Researcher: The target is small ribosomal subunit protein uS7 from Desulfotalea psychrophila, with this sequence: MSRRKTIEKRPVTPDPRFNSVLVAKFTNGLMERGKKSLAQRIFYDAMDLVADRMKDEEPLTVFEEAMEKVRPRVEVKSRRVGGATYQVPMEIRQARRNALAIRWIISYAKSRSGKCMSEKLASEVMDAFNNRGAAVKKRDDTHRMAEANKAFAHYRW

The starting design is a 65-residue minibinder: ESEEEREEEARRLAQEIFDYLLNRYGNVDELGRNEDGTYWFRFKDGSTWYVPPEQLQKLLDILEQ

Predicted complex (target, then binder):
């Protein structure tokens, strides 16, 4: 039931170090149990490691390019038509492209061997910057799944 | 008839896809099958792929290229 007031979306405040909304959204995705300060420290420590290992690159630039390498353009969604289920290729709106890239970088960083999350995150970000690593592979295979089902594109909704 | 043969082939293809994804990511968790015959592949990143049995060979071919 619609109310007389519309709930307004809160804008995401840029992060304090890079003044970046994307970094703030990434840090929100990294946060567990509401521990924003810890998530920020993990991210900033990871960026310090990137800066140390890639002295000719700005760490924010490395992160932004890593995000772009991981962002998918198309994915499949299931649709039931006439009692049958189809995997239908769908273009991905920008907000979801960002959300998926954030999710993949974080979860595949967590899956790396090692004990320090800042090290694992730095490694995944640097690999993605170089068009390598599990997050980029997930983007590639997501696109391949969509290509495999291009015959069903007319079921888009 | 050959319905059991089709089901066995589908199982084999699904297992082959699962093994491919496991080697590639190390992050696929589980392979399963719904009552309607649709296979699903669950990833640790929270995503799931649903693949009807008649699409399994095509998916494997695309993944392996």
């Amino acid at each position: 039931m619609s109310r007389r007031k519309t709930i307004e979306k809160r804008p995401v405040t840029p992060d304090p170090r890079f003044n970046s909304v994307l970094v703030a959204k990434f840090t929100n995705g990294l946060m567990e149990r509401g521990k924003k300060s810890l998530a920020q420290r993990i991210f900033y420590d990871a960026m310090d490691l990137v800066a140390d290992r890639m002295k000719d690159e700005e760490p924010l630039t490395v992160f932004e390019e890593a995000m772009e390498k991981v962002r998918p353009r198309v994915e499949v969604k299931s649709r039931r038509v006439g009692g049958a289920t189809y995997q239908v290729p769908m273009e991905i709106r920008q907000a979801r492209r960002n959300a998926l890239a954030i999710r993949w970088i974080i979860s595949y960083a967590k899956s790396r061997s090692g004990k320090c999350m800042s090290e694992k995150l730095a490694s995944e970000v640097m690999d993605a910057f170089n068009n390598r690593g599990a997050a980029v592979k997930k983007r590639d295979d997501t696109h391949r799944m969509a290509e495999a089902n291009k015959a069903f594109a007319h079921y888009r909704w | 008839e050959s319905e059991e043969e089709r089901e066995e082939e589908a199982r084999r293809l699904a297992q082959e896809i699962f093994d491919y994804l496991l080697n590639r990511y190390g992050n696929v968790d589980e392979l399963g099958r719904n009552e309607d015959g649709t296979y699903w592949f669950r990833f640790k990143d929270g995503s799931t792929w649903y693949v009807p049995p008649e699409q399994l060979q095509k998916l494997l071919d695309i993944l392996e290229q």

Where does it sit?

Modeller: Mainly against two target helices. One presents the aromatic W104 and Y108. The other carries the charged K137, K138, D141, R144 and E147 alongside the nonpolar M145 and A148, with F152 in a loop beyond. Nothing here comes from an assay; structures and effects on binding are all model predictions.

Researcher: Each mutant is compared with its parent, the best design so far. What does L21D do, in the binder's first helix?

Modeller: It scores below the parent and is dropped. Binder L21 only grazes target D141, and the mutant cannot be placed with confidence. Aspartate may be repelled by D141, or the binder may need leucine for its own packing.

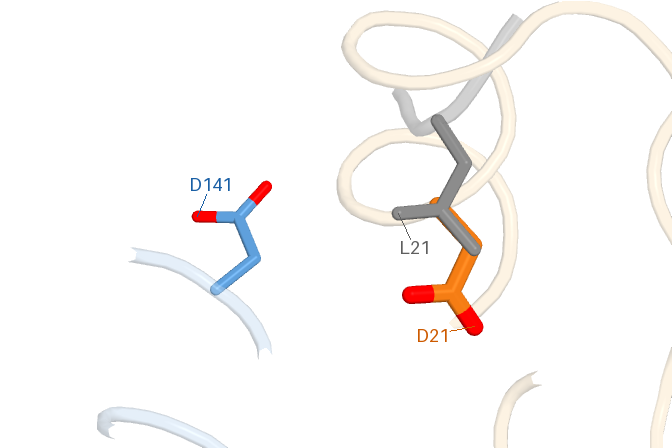
L21D laid onto the parent's pose near target D141, with the old side chain gray, the new one orange and the target's residues blue. Only one of the repeated predictions is pictured each time, with dashes for its possible hydrogen bonds; a bond that most other predictions lack is treated as absent in the text.

Researcher: And D45E, in a binder loop?

Modeller: It comes out about level in the prediction, so the parent stays. Binder D45 rests against target W104 and Y108, hydrogen-bonds to Y108 and forms a salt bridge with K138. The longer glutamate keeps that bridge, adds one to R103, lies against R103, W104 and S107, and moves its hydrogen bond to W104. Either acid seems to suit this patch.

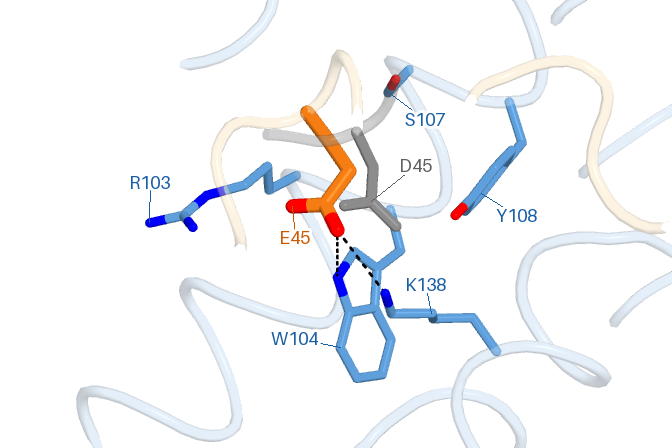
D45E with target R103, W104, S107, Y108 and K138.

Researcher: What about L63H, in the second helix?

Modeller: That is a poorer predicted binder, so leucine stays. Binder L63 leans on target D141 while its backbone hydrogen-bonds to R144. With histidine, no reliable pose emerges. A polar ring may fit badly where leucine packs.

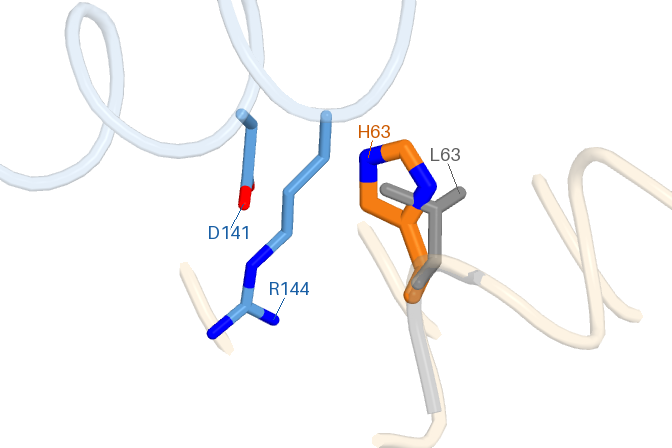
L63H laid onto the parent's pose, with target D141 and R144.

Researcher: How does D45N fare?

Modeller: It underperforms in silico and is set aside. Its placement is uncertain, so there are no new contacts to read. Asparagine is about aspartate's size but neutral, and cannot form the salt bridge to target K138. Since glutamate is tolerated, charge probably matters more than length.

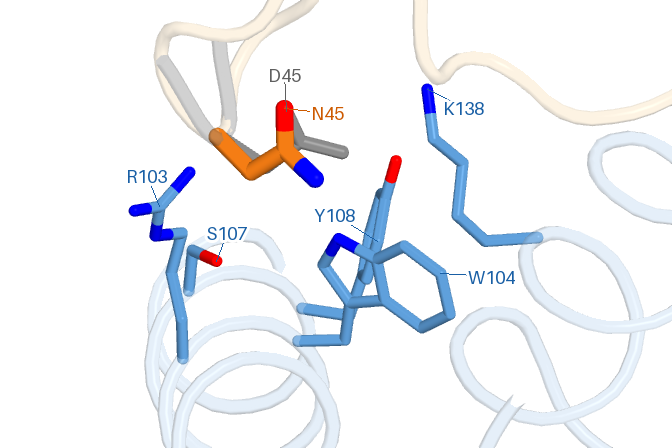
D45N overlaid on the parent's pose, with target W104, Y108 and K138.

Researcher: And Q55D, in the second helix?

Modeller: It comes out behind in the prediction and is not kept. Binder Q55 lies against target F152, whereas the mutant has no dependable pose. A shorter, charged side chain is plausibly a poor partner for an aromatic ring.

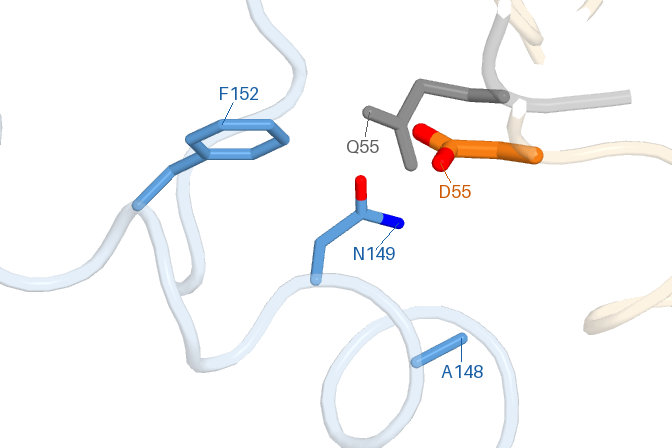
Q55D with target A148, N149 and F152.

Researcher: What happens with E9R and Q65R together?

Modeller: The pair scores above the parent and replaces it. Binder position 9, in the first helix, has no consistent target contact either way. At the binder's tail, Q65 only brushes target R144, while R65 forms a salt bridge with E147 and a backbone hydrogen bond to R144. Hydrogen bonds from binder Y50 to target Q87 and binder K58 to target A148 disappear. The new bridge is a plausible cause, but this mutant cannot separate the swaps.

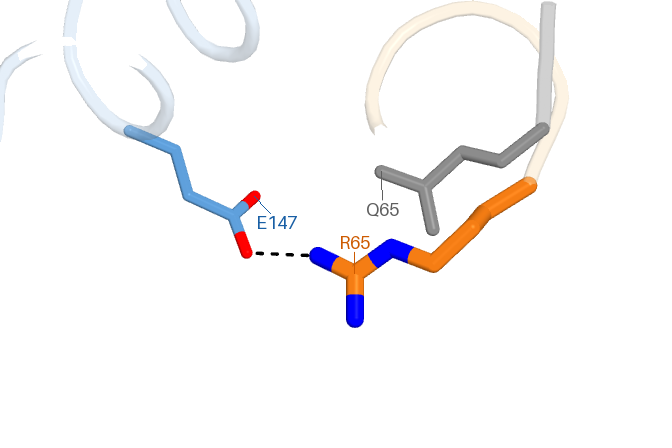
Q65R with target E147.

Researcher: What about D29A, in a loop?

Modeller: It is expected to be a much stronger binder and becomes the parent. Neither side chain makes lasting contact with the target. Elsewhere, binder D45 switches its hydrogen bond from target W104 to Y108, and binder L63 settles against target D141. Binder N27 loses a hydrogen bond to D141, and binder K44 leaves Y108. These shifts do not clearly explain so large a gain.

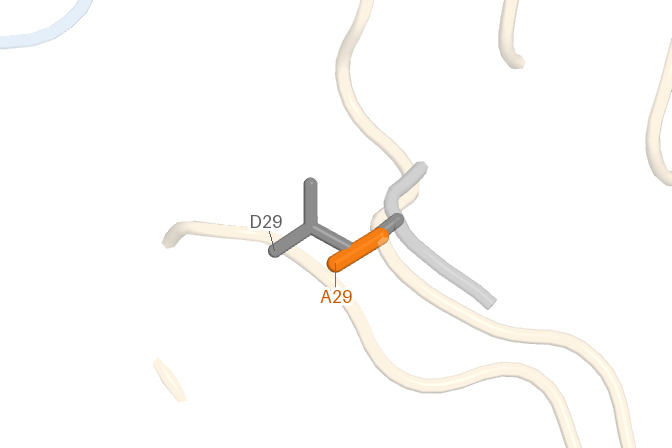
D29A, with no target residue close enough to draw.

Researcher: And R24Y with R65Q?

Modeller: That mutant scores far below the parent, which stays. Binder R24, in the first helix, lies against target K137 and D141 and pairs with D141's charge, despite the positive R144 nearby. Binder R65 pairs with target E147. The mutant has no trustworthy pose, and neither replacement can form a salt bridge, so either loss could contribute.

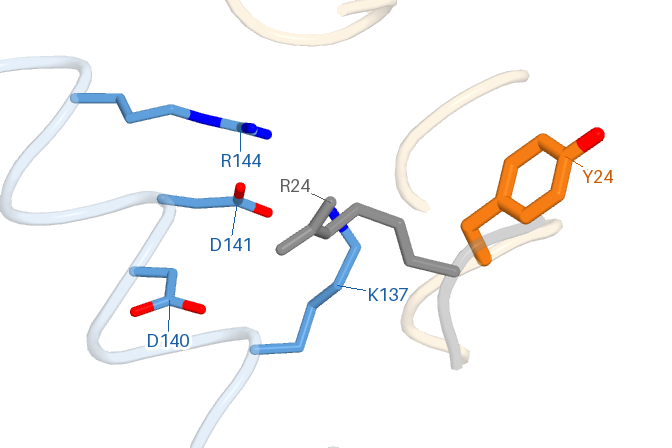
R24Y with target K137, D140, D141 and R144.

Researcher: What does Q55D do in the current parent?

Modeller: It falls far behind in the prediction, so glutamine stays. Binder Q55 packs against target F152, but D55 only skims N149 and F152. Binder Y25 gains contact with target D141, and binder K58 a hydrogen bond to the backbone of target A148, apparently without compensating. This supports the idea that reaching F152 matters.

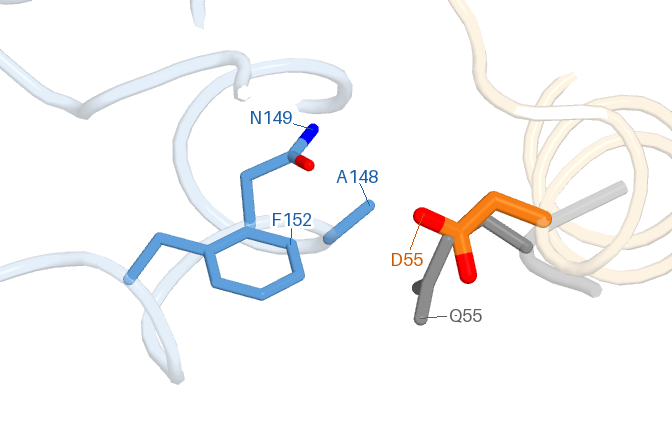
Q55D beside target A148, N149 and F152.

Researcher: How about D45N with R65H?

Modeller: It is a much poorer predicted binder and is discarded. The parent has salt bridges from binder D45 to target K138 and binder R65 to target E147; the mutant cannot be positioned reliably. Asparagine and a mostly neutral histidine would probably give up both.

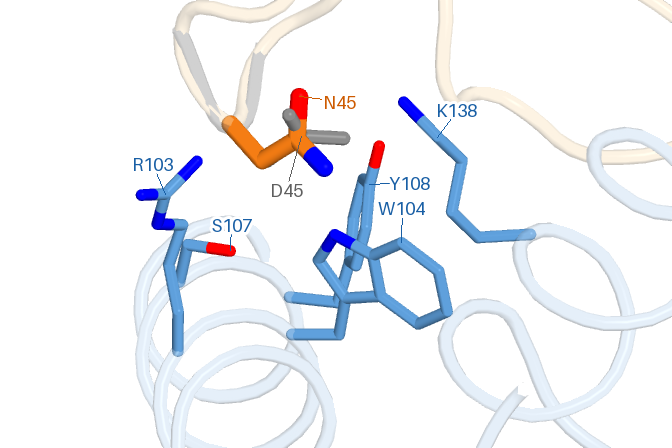
D45N laid onto the parent's pose, near target W104, Y108 and K138.

Researcher: And W49L, in the third strand, with L59V, in the second helix?

Modeller: Together they underperform heavily in silico, and neither is kept. Binder W49 covers target D141 and M145, and binder L59 meets M145 and A148. The mutant's pose is unresolved. Both swaps shrink side chains around the methionine and may leave it poorly buried, though their shares are unknown.

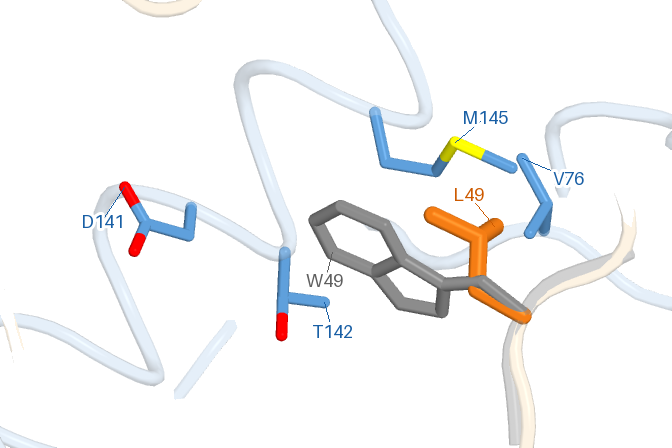
W49L overlaid on the parent's pose, with target V76, D141, T142 and M145.

Researcher: What does Y25L do, in the first helix?

Modeller: It comes out ahead in the prediction and is the new parent. Binder Y25 rests on target A134 and K137, whereas L25 sits against K137 and K138. Lysines have long hydrocarbon stems beneath their charged tips, and leucine may fit those better than a broad ring does.

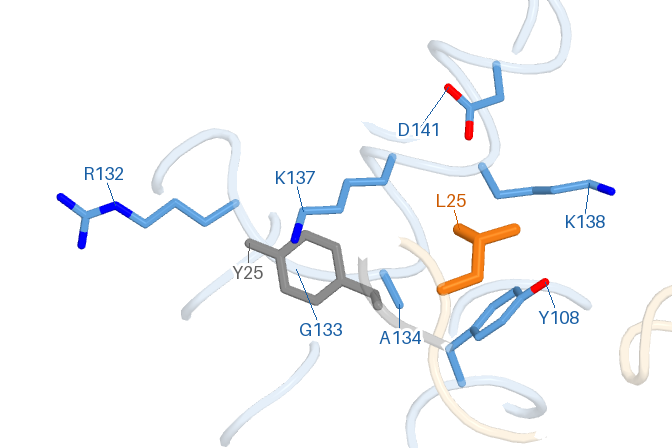
Y25L with target A134, K137, K138 and D141.

Researcher: What about R24Y with L25F?

Modeller: That is expected to be a much weaker binder, so the parent stands. Binder Y24 still touches target K137 but loses arginine's bridge to D141. Binder F25 lies on target G133, A134 and K137, leaving K138. Binder Y20 and L21 gain contacts with D141, and binder N27 with the A134 backbone, while binder D45 loses its hydrogen bond to target Y108. The lost bridge and the altered packing could both matter.

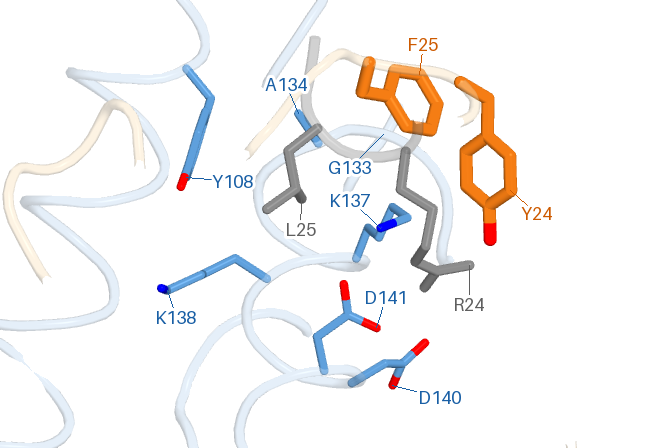
R24Y and L25F with target G133, A134, K137, K138 and D141.

Researcher: And D45N with R65K?

Modeller: It scores far below the parent and is dropped. No convincing pose shows what becomes of the bridges to target K138 and E147. Lysine keeps the tail's positive charge, yet the pair still suffers. D45N is already unfavorable alone in the starting design, so lysine's own effect remains unclear.

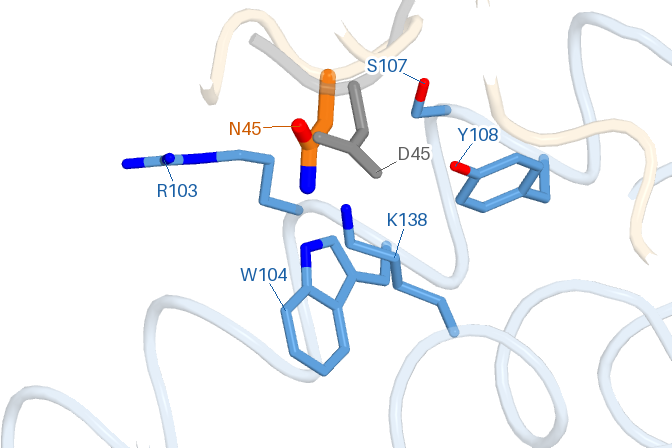
D45N placed on the parent's pose, among target R103, W104, Y108 and K138.

Researcher: How does R24H fare with F43A?

Modeller: The pair lands far behind in the prediction and is not carried forward. Its placement is uncertain. Histidine probably cannot maintain binder R24's bridge to target D141. Binder F43, in the second strand, has only glancing contact with target Y108 and K138, but its ring might support the binder's fold.

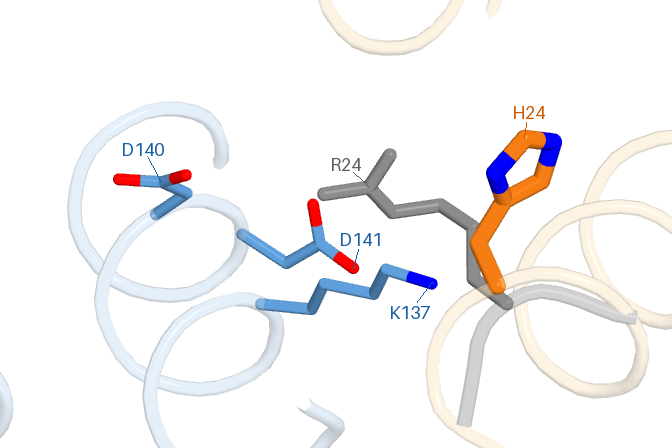
R24H laid onto the parent's pose, with target K137, D140 and D141.

Researcher: What about L25F with R65Q?

Modeller: This is a far poorer predicted binder, leaving the parent unchanged. Binder F25 meets target K137 and D141 instead of K137 and K138. Binder Q65 loses the bridge to target E147 and the backbone hydrogen bond to R144. The pose shifts too, costing binder R24 its packing on K137 and D141, and binder D45 its hydrogen bond to target Y108. Neither swap can be blamed alone.

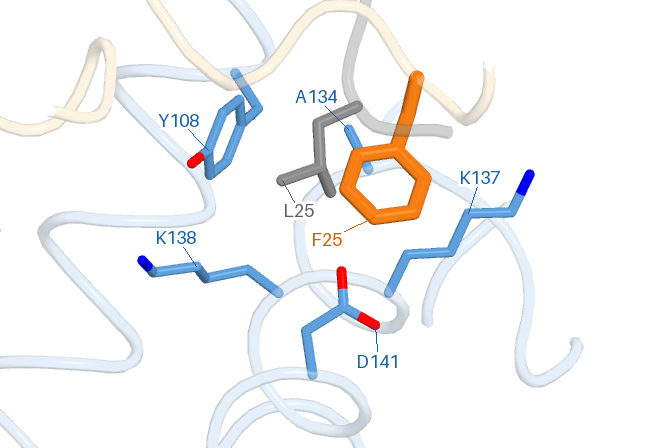
L25F with target Y108, A134, K137, K138 and D141.

Researcher: And K58R, in the second helix?

Modeller: It underperforms by a wide margin in silico, so lysine stays. Both side chains rest on target A148. Arginine adds a hydrogen bond to that residue's backbone but brings its charge close to target K150. Repulsion may outweigh the added bond.

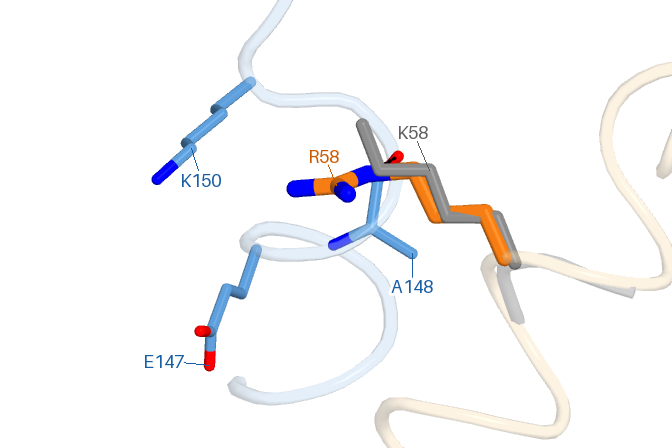
K58R with target E147, A148 and K150.

Researcher: What does K58V do?

Modeller: It scores below the parent and is not kept. Valine still touches target A148, while binder L25 loses contact with target K138. Repulsion cannot account for this one. Lysine may suit the helix better than a beta-branched residue, but the contacts leave the cause open.

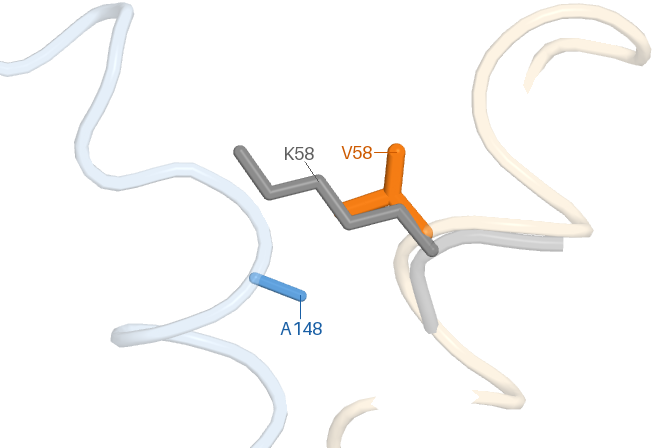
K58V with target A148.

Researcher: Which design is best overall?

Modeller: The one carrying E9R, Y25L, D29A and Q65R, a far better predicted binder than the start: ESEEEREERARRLAQEIFDYLLNRLGNVAELGRNEDGTYWFRFKDGSTWYVPPEQLQKLLDILER

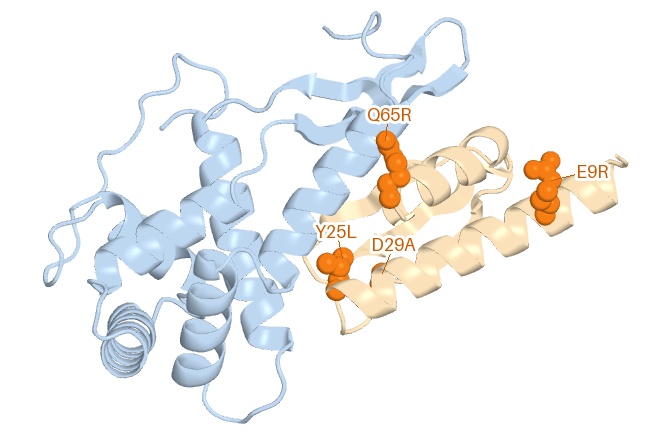
The whole final complex, with the target pale blue, the binder pale orange and side chains that differ from the start as orange spheres.

Researcher: So what does this target want from a binder?

Modeller: The predictions favor complementary charges around a well-packed nonpolar patch. Binder position 45 wants an acid facing target K138. Arginines at binder 24 and 65 pair with target D141 and E147, although their evidence comes from combined swaps.

For packing, the predictions favor bulky W49 and L59 on the binder around target M145, leucine at binder 25 against the target's lysines, and leucine at binder 63 against target D141 and R144. Glutamine at binder 55 reaches target F152, and lysine at binder 58 suits target A148. Away from direct contact, alanine is strongly preferred to aspartate at binder 29.

On the binder, they disfavor aspartate at 21 or 55, histidine at 63, neutralizing 45, shrinking 49 and 59 together, and valine or especially arginine at 58.